Recognition of a SnoaL-like domain-containing protein by an antibody Fv

The site on this SnoaL-like domain-containing protein consists largely of loops rich in aspartate and glutamate, beside a few nonpolar strand residues. A binder covering such a surface must pay for stripping water from charged groups and for holding loops still.

Target sequence: MPSRREADGAEPESGRQGGDANGEGPGDERDKRGPVALARAYYGALDTGEYDRLRSLLDPGFVQNRPDRTFEGRDRFVAFMRDERPNTDTTHVVERVYPAGPGVAVRGRLLDADGEELFAFVDVFGVEDGRLTALETYAADS

Starting Fv: VH: EVQLQQSGPELEKPGASVKISCMASGYTFTDYSMNWVKQSNGKSLEWIGNIYPGNGDTRYNQKFKDKATLTVDKSSSTAYMQLKSLTSEDSAVYYCARGLTPSKSKSVMAYWGQGTSVTVSS VL: DIVMTQSPATLSVTPGDRVSLSCRASQSIYKLYHWYQQKSHESPRLLIKYGKPTDIPSRFSGSGSGSDFTLSINSVEPEDVGVYYCQNAYALPLTFGSGTKLEIK

The two are predicted to dock like this:
């Protein structure tokens, strides 16, 4: 049985994004957007601590796979990111975005609150019906 | 210069409570989280929890959530830890330790108090 | 909880020796770990943050990512006597290894 675990703000790879889609009117239902916009919104929500917004971006069955563990279910994932990370004042720097059919891959770096790199990452997002359904996270070995 | 000055040694009976203080100076107290760590038998280190003085938010190691209560007094720049229902297993040295950066960060304990010895007589 | 396992429990060396202290996490924690030194009658001192040295003597270095970590001292000095702890920084609760005591023969 896995014991309950908490992460230092090491979790990949959501970015705070200052960019937004131009030309869209305001409104929550109008935020259903393509995979790239969803990924950027995901990182923005994490970096600003907007966990209700994070939750709204994820399918109820959202799964994140990491090299050593899996988070199954949106509620478990959001609770971990909100309550169990040692550092929540992180910044996800998005370096490159790769369209991947219905989803998207993102290469970036996770920075701690003082701007030091915790690690580099590739996040591969699955998307269905305007929500994130899956995240495969690969951390660079360096 | 960052300094954390802890209160002096405590000798208590089983069942009592004790409140340890950690007075901070040399920085903006409300900007940095304060951790508490137990050291048993001069060796074993256990993280008890953390408090962010800016808003009072706490996180506890579940092992200690019914043992320890973390509070702060912003006006005196002092963090407190109360231990209740003392047993001999609570005999230890207790440290306060400030985070490295002005954030809610808990993981990097860069500045440590001198420690407070608590002895619970059987 | 993430268990940090340190070995050896005690390491006796001669000044000038190159030594390595081992720490293993019960799961991958990437490079999200710290090392501390505690000399006798002192508080712990941060040596390694996220696998990288802080403002410490250059003879100290950290290596490893994932679940196996090493603290290296490339030429031990008498002042290095103390207990060394690794710490999980990946998830709460923060957890520490049981320590490696470094002694001089």
């Amino acid at each position: 049985m896995p014991s309950r675990r908490e992460a230092d703000g090491a979790e990949p790879e959501s970015g705070r994004q200052g960019g937004d889609a131009n030309g869209e009117g305001p409104g929550d239902e109008r935020d259903k957007r393509g995979p790239v916009a969803l990924a950027r919104a995901y990182y923005g929500a994490l970096d600003t601590g907007e966990y209700d917004r994070l939750r709204s971006l994820l399918d109820p069955g959202f799964v994140q796979n990491r090299p050593d563990r899996t988070f199954e279910g949106r509620d478990r994932f959001v609770a971990f990111m909100r309550d169990e990370r040692p550092n929540t004042d992180t910044t996800h720097v998005v370096e490159r975005v790769y369209p991947a059919g219905p989803g998207v891959a993102v290469r970036g770096r996770l920075l701690d609150a003082d701007g030091e790199e915790l690690f580099a990452f590739v996040d591969v997002f699955g998307v269905e019906d305007g929500r994130l359904t899956a995240l495969e996270t690969y951390a660079a070995d360096s | 210069e960052v300094q954390l000055q802890q209160s002096g040694p405590e000798l208590e009976k089983p069942g009592a409570s004790v409140k340890i203080s950690c007075m901070a100076s040399g920085y903006t107290f409300t900007d940095y989280s304060m951790n508490w760590v137990k050291q048993s038998n001069g060796k074993s280190l256990e993280w008890i929890g953390n408090i962010y003085p800016g808003n009072g938010d706490t996180r506890y190691n579940q092992k200690f959530k019914d043992k320890a209560t973390l509070t702060v007094d912003k006006s005196s720049s002092t963090a407190y830890m109360q231990l209740k229902s003392l047993t001999s297993e609570d005999s230890a040295v207790y440290y306060c330790a400030r985070g490295l950066t002005p954030s809610k960060s808990k993981s990097v304990m860069a500045y440590w108090g001198q420690g407070t010895s608590v002895t619970v007589s059987s | 909880d993430i268990v940090m396992t340190q070995s050896p429990a005690t390491l006796s060396v001669t000044p000038g020796d190159r030594v390595s202290l081992s720490c293993r996490a019960s799961q991958s924690i990437y490079k999200l770990y710290h090392w501390y030194q505690q000399k006798s009658h002192e508080s712990p001192r941060l040596l390694i943050k996220y696998g990288k040295p802080t403002d410490i003597p250059s003879r100290f270095s950290g290596s490893g990512s994932g679940s196996d970590f090493t603290l290296s001292i490339n030429s031990v000095e008498p002042e290095d006597v103390g207990v060394y702890y690794c710490q999980n920084a990946y998830a709460l609760p923060l957890t520490f290894g049981s320590g490696t005591k470094l002694e001089i023969k």

All structures here are computed, and each outcome reflects how a predicted interface is rated, not a measurement. Numbering is sequential along each chain. Binder residues are marked VH or VL, and unmarked residues belong to the target. Each trial is compared with the baseline, the best design up to that point.

The first trial, VL P93S, replaces a CDR-L3 proline that has no steady contact with the target. Predicted affinity decreases. The model finds no reliable binding pose, perhaps because the rigid proline shapes the loop for neighbors that do make contact.

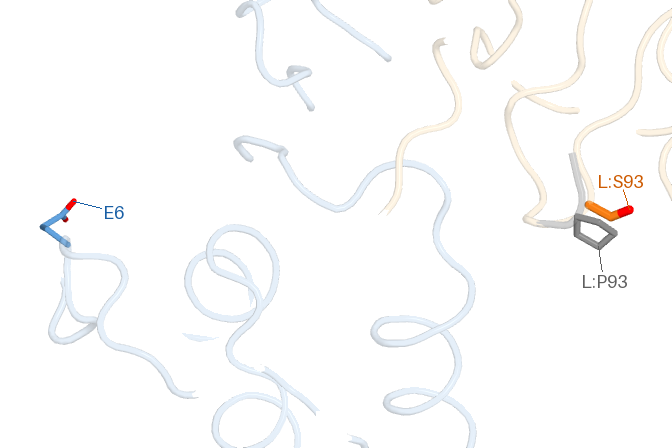
VL P93S near E6, with the old side chain gray, the new one orange and target residues blue. These views use one predicted model apiece and draw its polar contacts as dashes; a bond that most other predictions lack is treated as absent in the text.

VL K31Y alters a CDR-L1 lysine that only grazes L118 and S142. The result is a decrease in predicted affinity. The complex cannot be placed with confidence, and such faint original contacts do little to explain why.

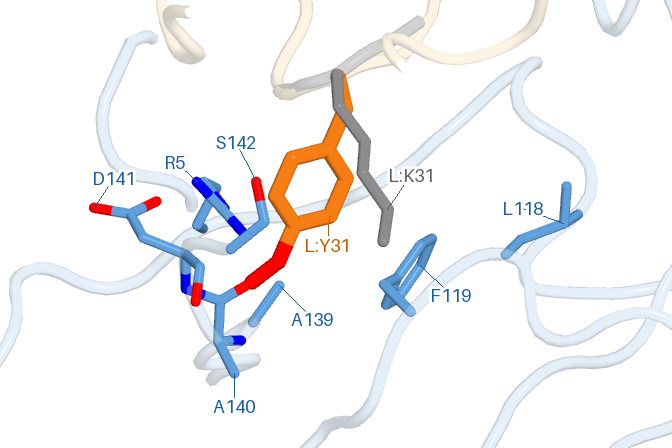
VL K31Y beside L118, F119 and S142.

Next door, VL Y30W enlarges a tyrosine that lies against P67 and A139. Predicted affinity decreases, and no dependable pose emerges. The broader indole may fit poorly in a space that accommodates a phenol ring.

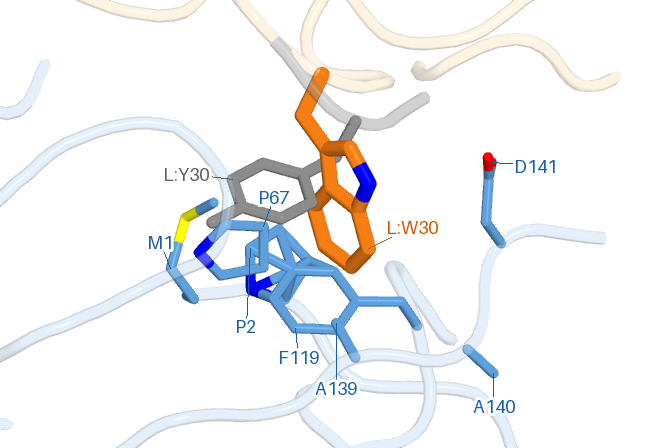
VL Y30W with P67, F119 and A139.

In CDR-H3, VH S107K replaces a serine that hydrogen bonds to N87. A large decrease in predicted affinity follows. The binding mode becomes uncertain, plausibly because a long lysine cannot reproduce the close approach of a small hydroxyl, however acidic the wider site.

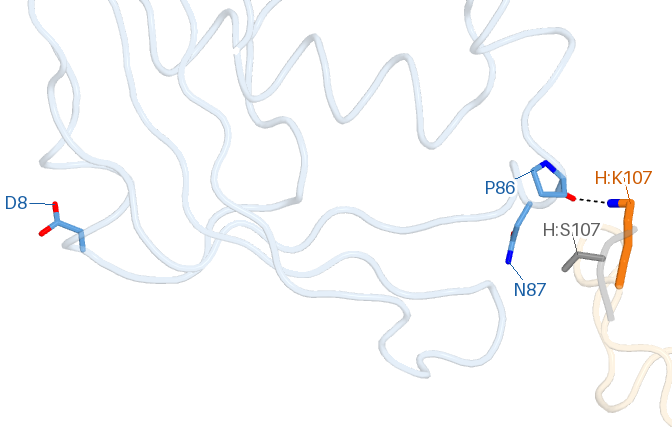
VH S107K next to P86 and N87.

VL A91T changes a CDR-L3 alanine in only marginal contact with E84 and P86. Predicted affinity increases, and the substitution enters the baseline. The threonine rests against F80, while VL Y90 gains packing on D68 and VL L92 on R85. A slightly larger, branched side chain seems to fill spare room and settle the loop.

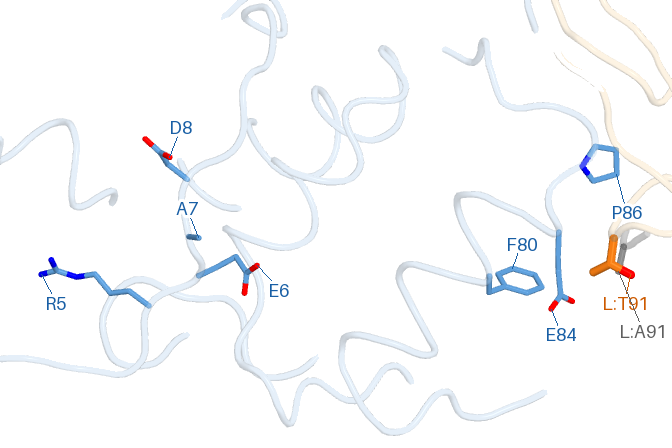
VL A91T with F80, E84 and P86.

VL Y90F removes the hydroxyl from a CDR-L3 tyrosine that hydrogen bonds to R66 and D68 and packs against D68. Predicted affinity decreases sharply, leaving no trustworthy pose. Since the ring is preserved, the polar group appears to be what this position needs.

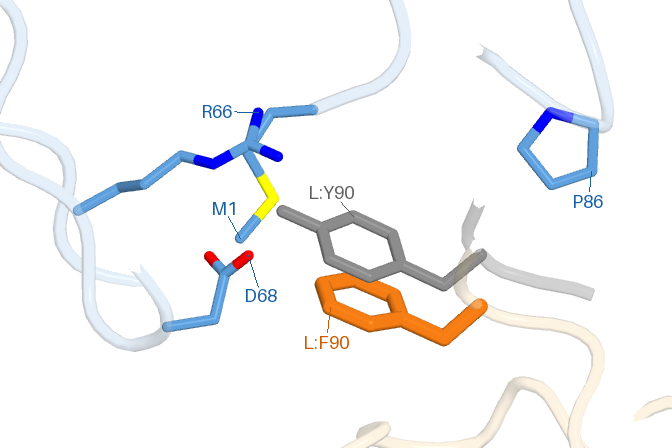
VL Y90F facing R66 and D68.

VL Y90W gives the same tyrosine, with its bonds to R66 and D68, a larger ring. Predicted affinity decreases, though less than with phenylalanine. The tryptophan packs against R66, D68 and F119 and hydrogen bonds to D68, but the bond to R66 is gone. VL Y30 loses its contacts with D68, and VL K52 gains a salt bridge to E116. An indole NH probably stands in only partly for a hydroxyl, which can both donate and accept.

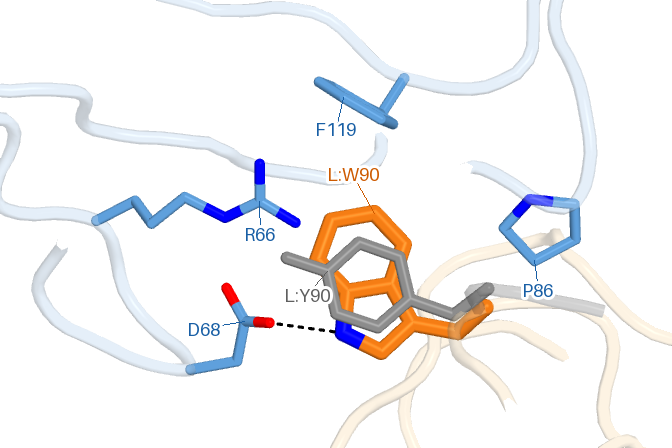
VL Y90W among R66, D68 and F119.

VL L92G strips the side chain from a CDR-L3 leucine that covers E84, R85 and P86 and forms a backbone hydrogen bond with E84. The decrease in predicted affinity is large, and the model cannot settle on a pose. Glycine likely both forfeits the packing and loosens the backbone.

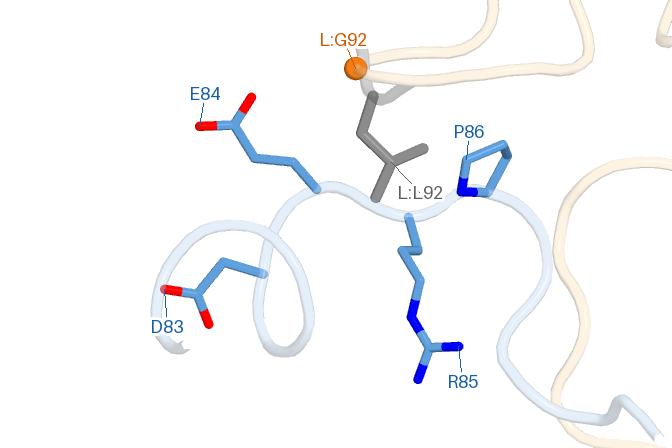
VL L92G along E84, R85 and P86.

In CDR-L2, VL Y50E replaces a tyrosine that hydrogen bonds to N87 and leans on L118. Predicted affinity decreases. No convincing pose remains, presumably because glutamate gives up the aromatic surface and brings negative charge near D112 and E116.

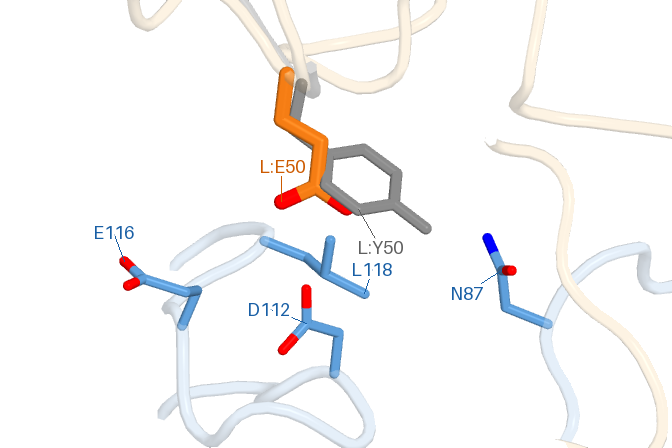
VL Y50E with N87, D112, E116 and L118.

VL Y30F returns to the CDR-L1 tyrosine, which in the present baseline packs against P67, D68 and A139 and hydrogen bonds to D68. Here predicted affinity decreases. Phenylalanine keeps P67 and A139 but loses D68, suggesting that the hydroxyl contributes alongside a ring of suitable size.

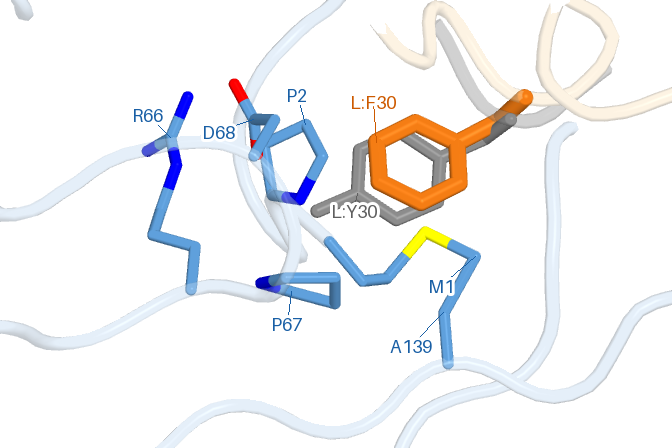
VL Y30F with P67, D68 and A139.

VH K106N changes a CDR-H3 lysine whose contact is a backbone hydrogen bond with P86. Predicted affinity increases greatly, and the asparagine is carried forward. It keeps that bond and adds another to D89. VH T101 moves from D114 to hydrogen bond with D89, VH S105 trades N87 for the backbone of P86 and T88, and VL Y30 leaves P67. The short amide apparently lets CDR-H3 sit more closely along this target loop.

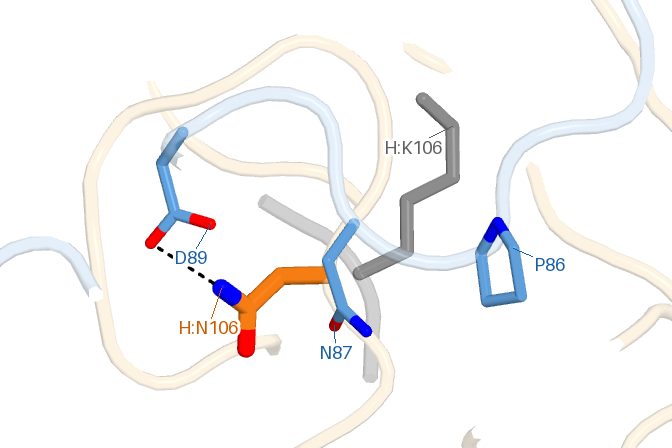
VH K106N beside P86, N87 and D89.

In CDR-H2, VH R59F replaces an arginine that hydrogen bonds to the backbone of R82, D83 and R85 and packs against D83. Predicted affinity increases, making this the new baseline. The phenylalanine lies against E84, while VL K49 loses a salt bridge to D112 and VL L94 loses contact with P86. The contacts do not readily explain the gain, although a ring may cost less to desolvate and immobilize than an arginine.

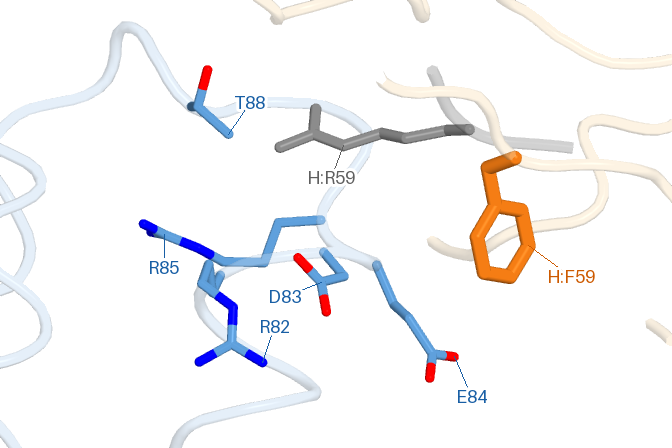
VH R59F with R82, D83, E84 and R85.

VH S105K lengthens a CDR-H3 serine that hydrogen bonds to the backbone of P86 and, through its own backbone, to T88. Predicted affinity is essentially unchanged, so the serine stays. The lysine holds on to T88 but turns from P86 to D83, packing against it and bonding to its backbone, and VL K49 regains its salt bridge to D112. The exchanges seem to cancel.

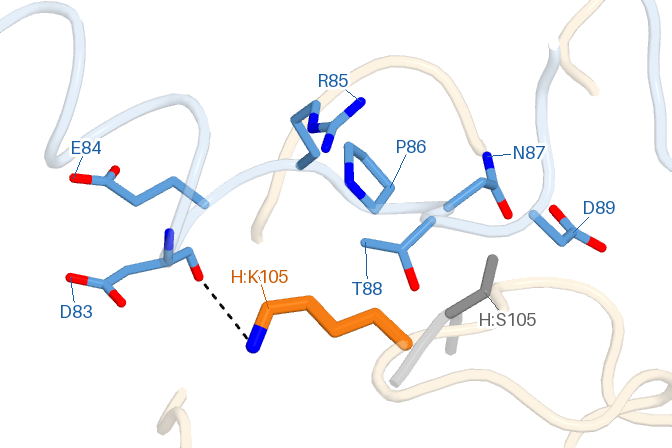
VH S105K near D83, P86 and T88.

VL A89N alters a CDR-L3 alanine whose backbone hydrogen bonds to N87. Predicted affinity decreases. The pose shifts, and the asparagine only brushes P86 and N87. VL Q27 and VL Y30 gain bonds to D68, but VH F59 leaves E84, and VH S105 exchanges its bonds to P86 and T88 for packing on T88. The added bulk probably pushes the target loop out of register.

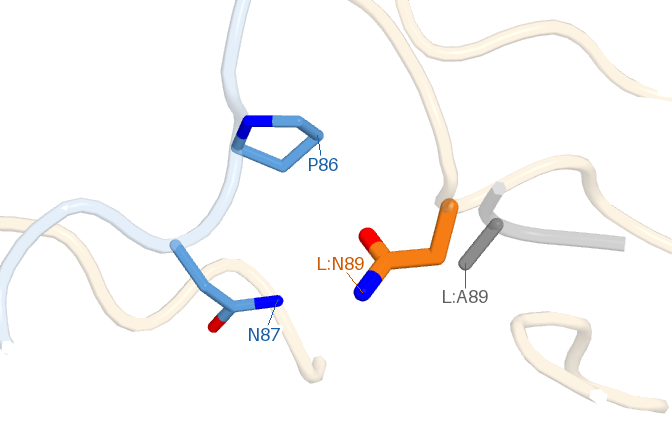
VL A89N against P86 and N87.

VL T54Q changes a CDR-L2 threonine with no persistent target contact. Predicted affinity decreases steeply. The glutamine makes no steady contact either, yet VH F59 moves from E84 to D83, VH T101 trades its bond to D89 for packing on D114, VH S103 bonds to D89, and VH S105 loses its bond to T88. The effect appears indirect, and its cause is unclear.

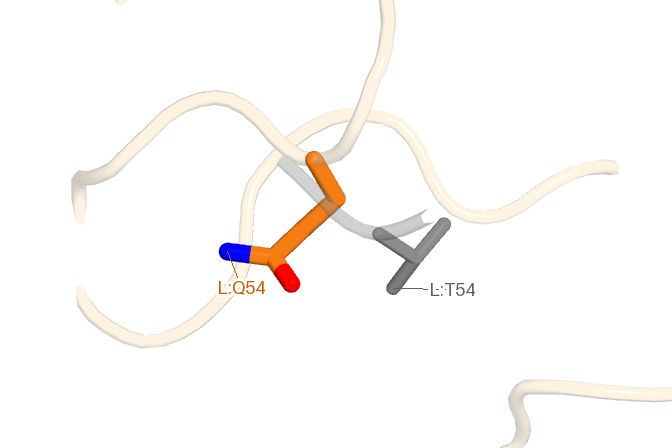
VL T54Q, with no target residue close enough to draw.

VL Y30I puts a branched aliphatic side chain in place of the tyrosine, which now packs against F119 and A139. There is a large decrease in predicted affinity. Isoleucine reaches only F119, and VL A89 loses its backbone bond to N87, despite new contacts from VH T101 to A113 and VL K49 to D112. With tryptophan and phenylalanine also falling short, the position seems to suit the particular shape and reach of tyrosine.

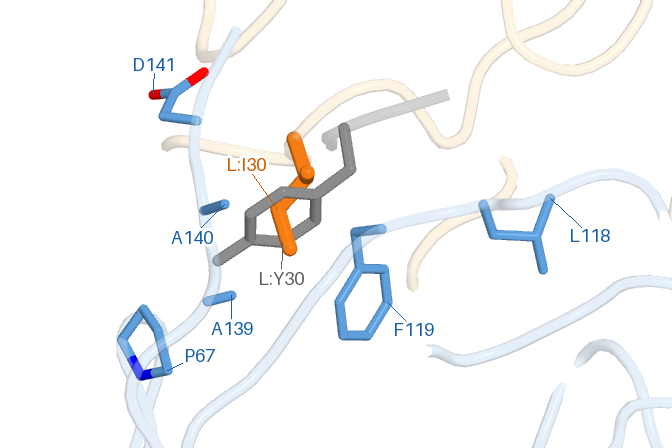
VL Y30I with F119 and A139.

VL L92Y enlarges the leucine that now rests on E84 and P86. Predicted affinity holds about level, and the leucine is retained. Tyrosine covers E84, R85 and P86, and VL L94 regains contact with P86. Taken with the glycine result, this suggests a need for bulk, with little benefit beyond that of leucine.

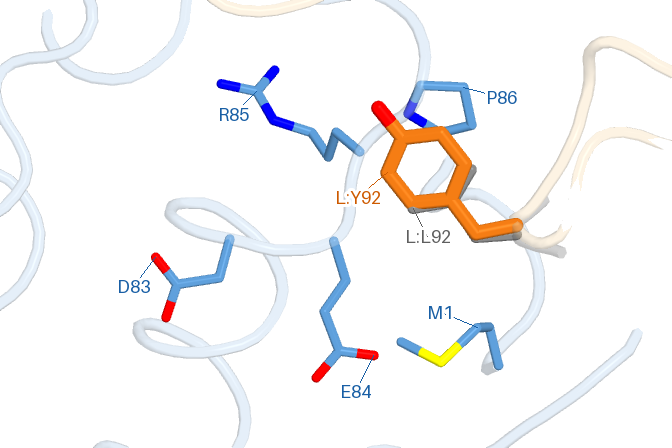
VL L92Y over E84, R85 and P86.

The best design overall combines VL A91T, VH K106N and VH R59F. Its interface is modelled with confidence, and its predicted affinity is far above that of the starting Fv.

Final Fv: VH: EVQLQQSGPELEKPGASVKISCMASGYTFTDYSMNWVKQSNGKSLEWIGNIYPGNGDTFYNQKFKDKATLTVDKSSSTAYMQLKSLTSEDSAVYYCARGLTPSKSNSVMAYWGQGTSVTVSS VL: DIVMTQSPATLSVTPGDRVSLSCRASQSIYKLYHWYQQKSHESPRLLIKYGKPTDIPSRFSGSGSGSDFTLSINSVEPEDVGVYYCQNAYTLPLTFGSGTKLEIK

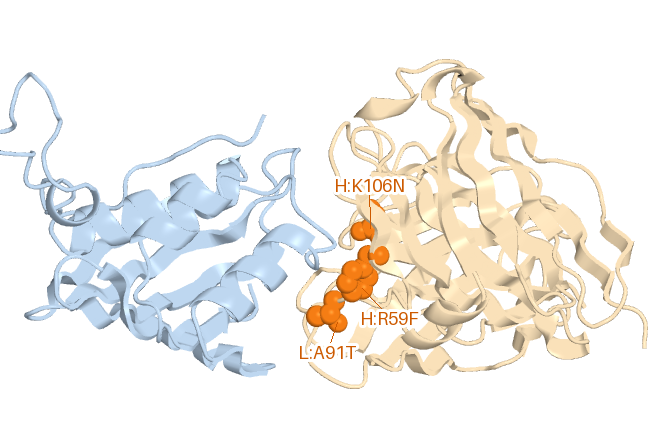
The final complex, with the target pale blue, the binder pale orange and the changed side chains as orange spheres.

The predictions favor a binder that fits closely along the target segment from E84 to D89. Short polar residues suit CDR-H3, with asparagine at VH 106 and serine at VH 107 bonding to P86 and N87, supported by VH T101 and VH S105. They also favor alanine at VL 89, threonine at VL 91, and substantial packing side chains over E84, namely phenylalanine at VH 59 and leucine or tyrosine at VL 92. Tyrosines carry much of the remaining interface: VL Y90 at D68, VL Y30 at F119 and A139, and VL Y50 at N87 and L118. VL K49 and VL K52 form modelled salt bridges to D114 and E116, though neither is tested by substitution.

The predictions disfavor replacing those tyrosines, crowding VL 89, emptying VL 92, or adding lysine to CDR-H3 merely because the site is acidic. They also favor keeping VL P93, VL K31 and VL T54, since a residue with little or no target contact is not necessarily free to change.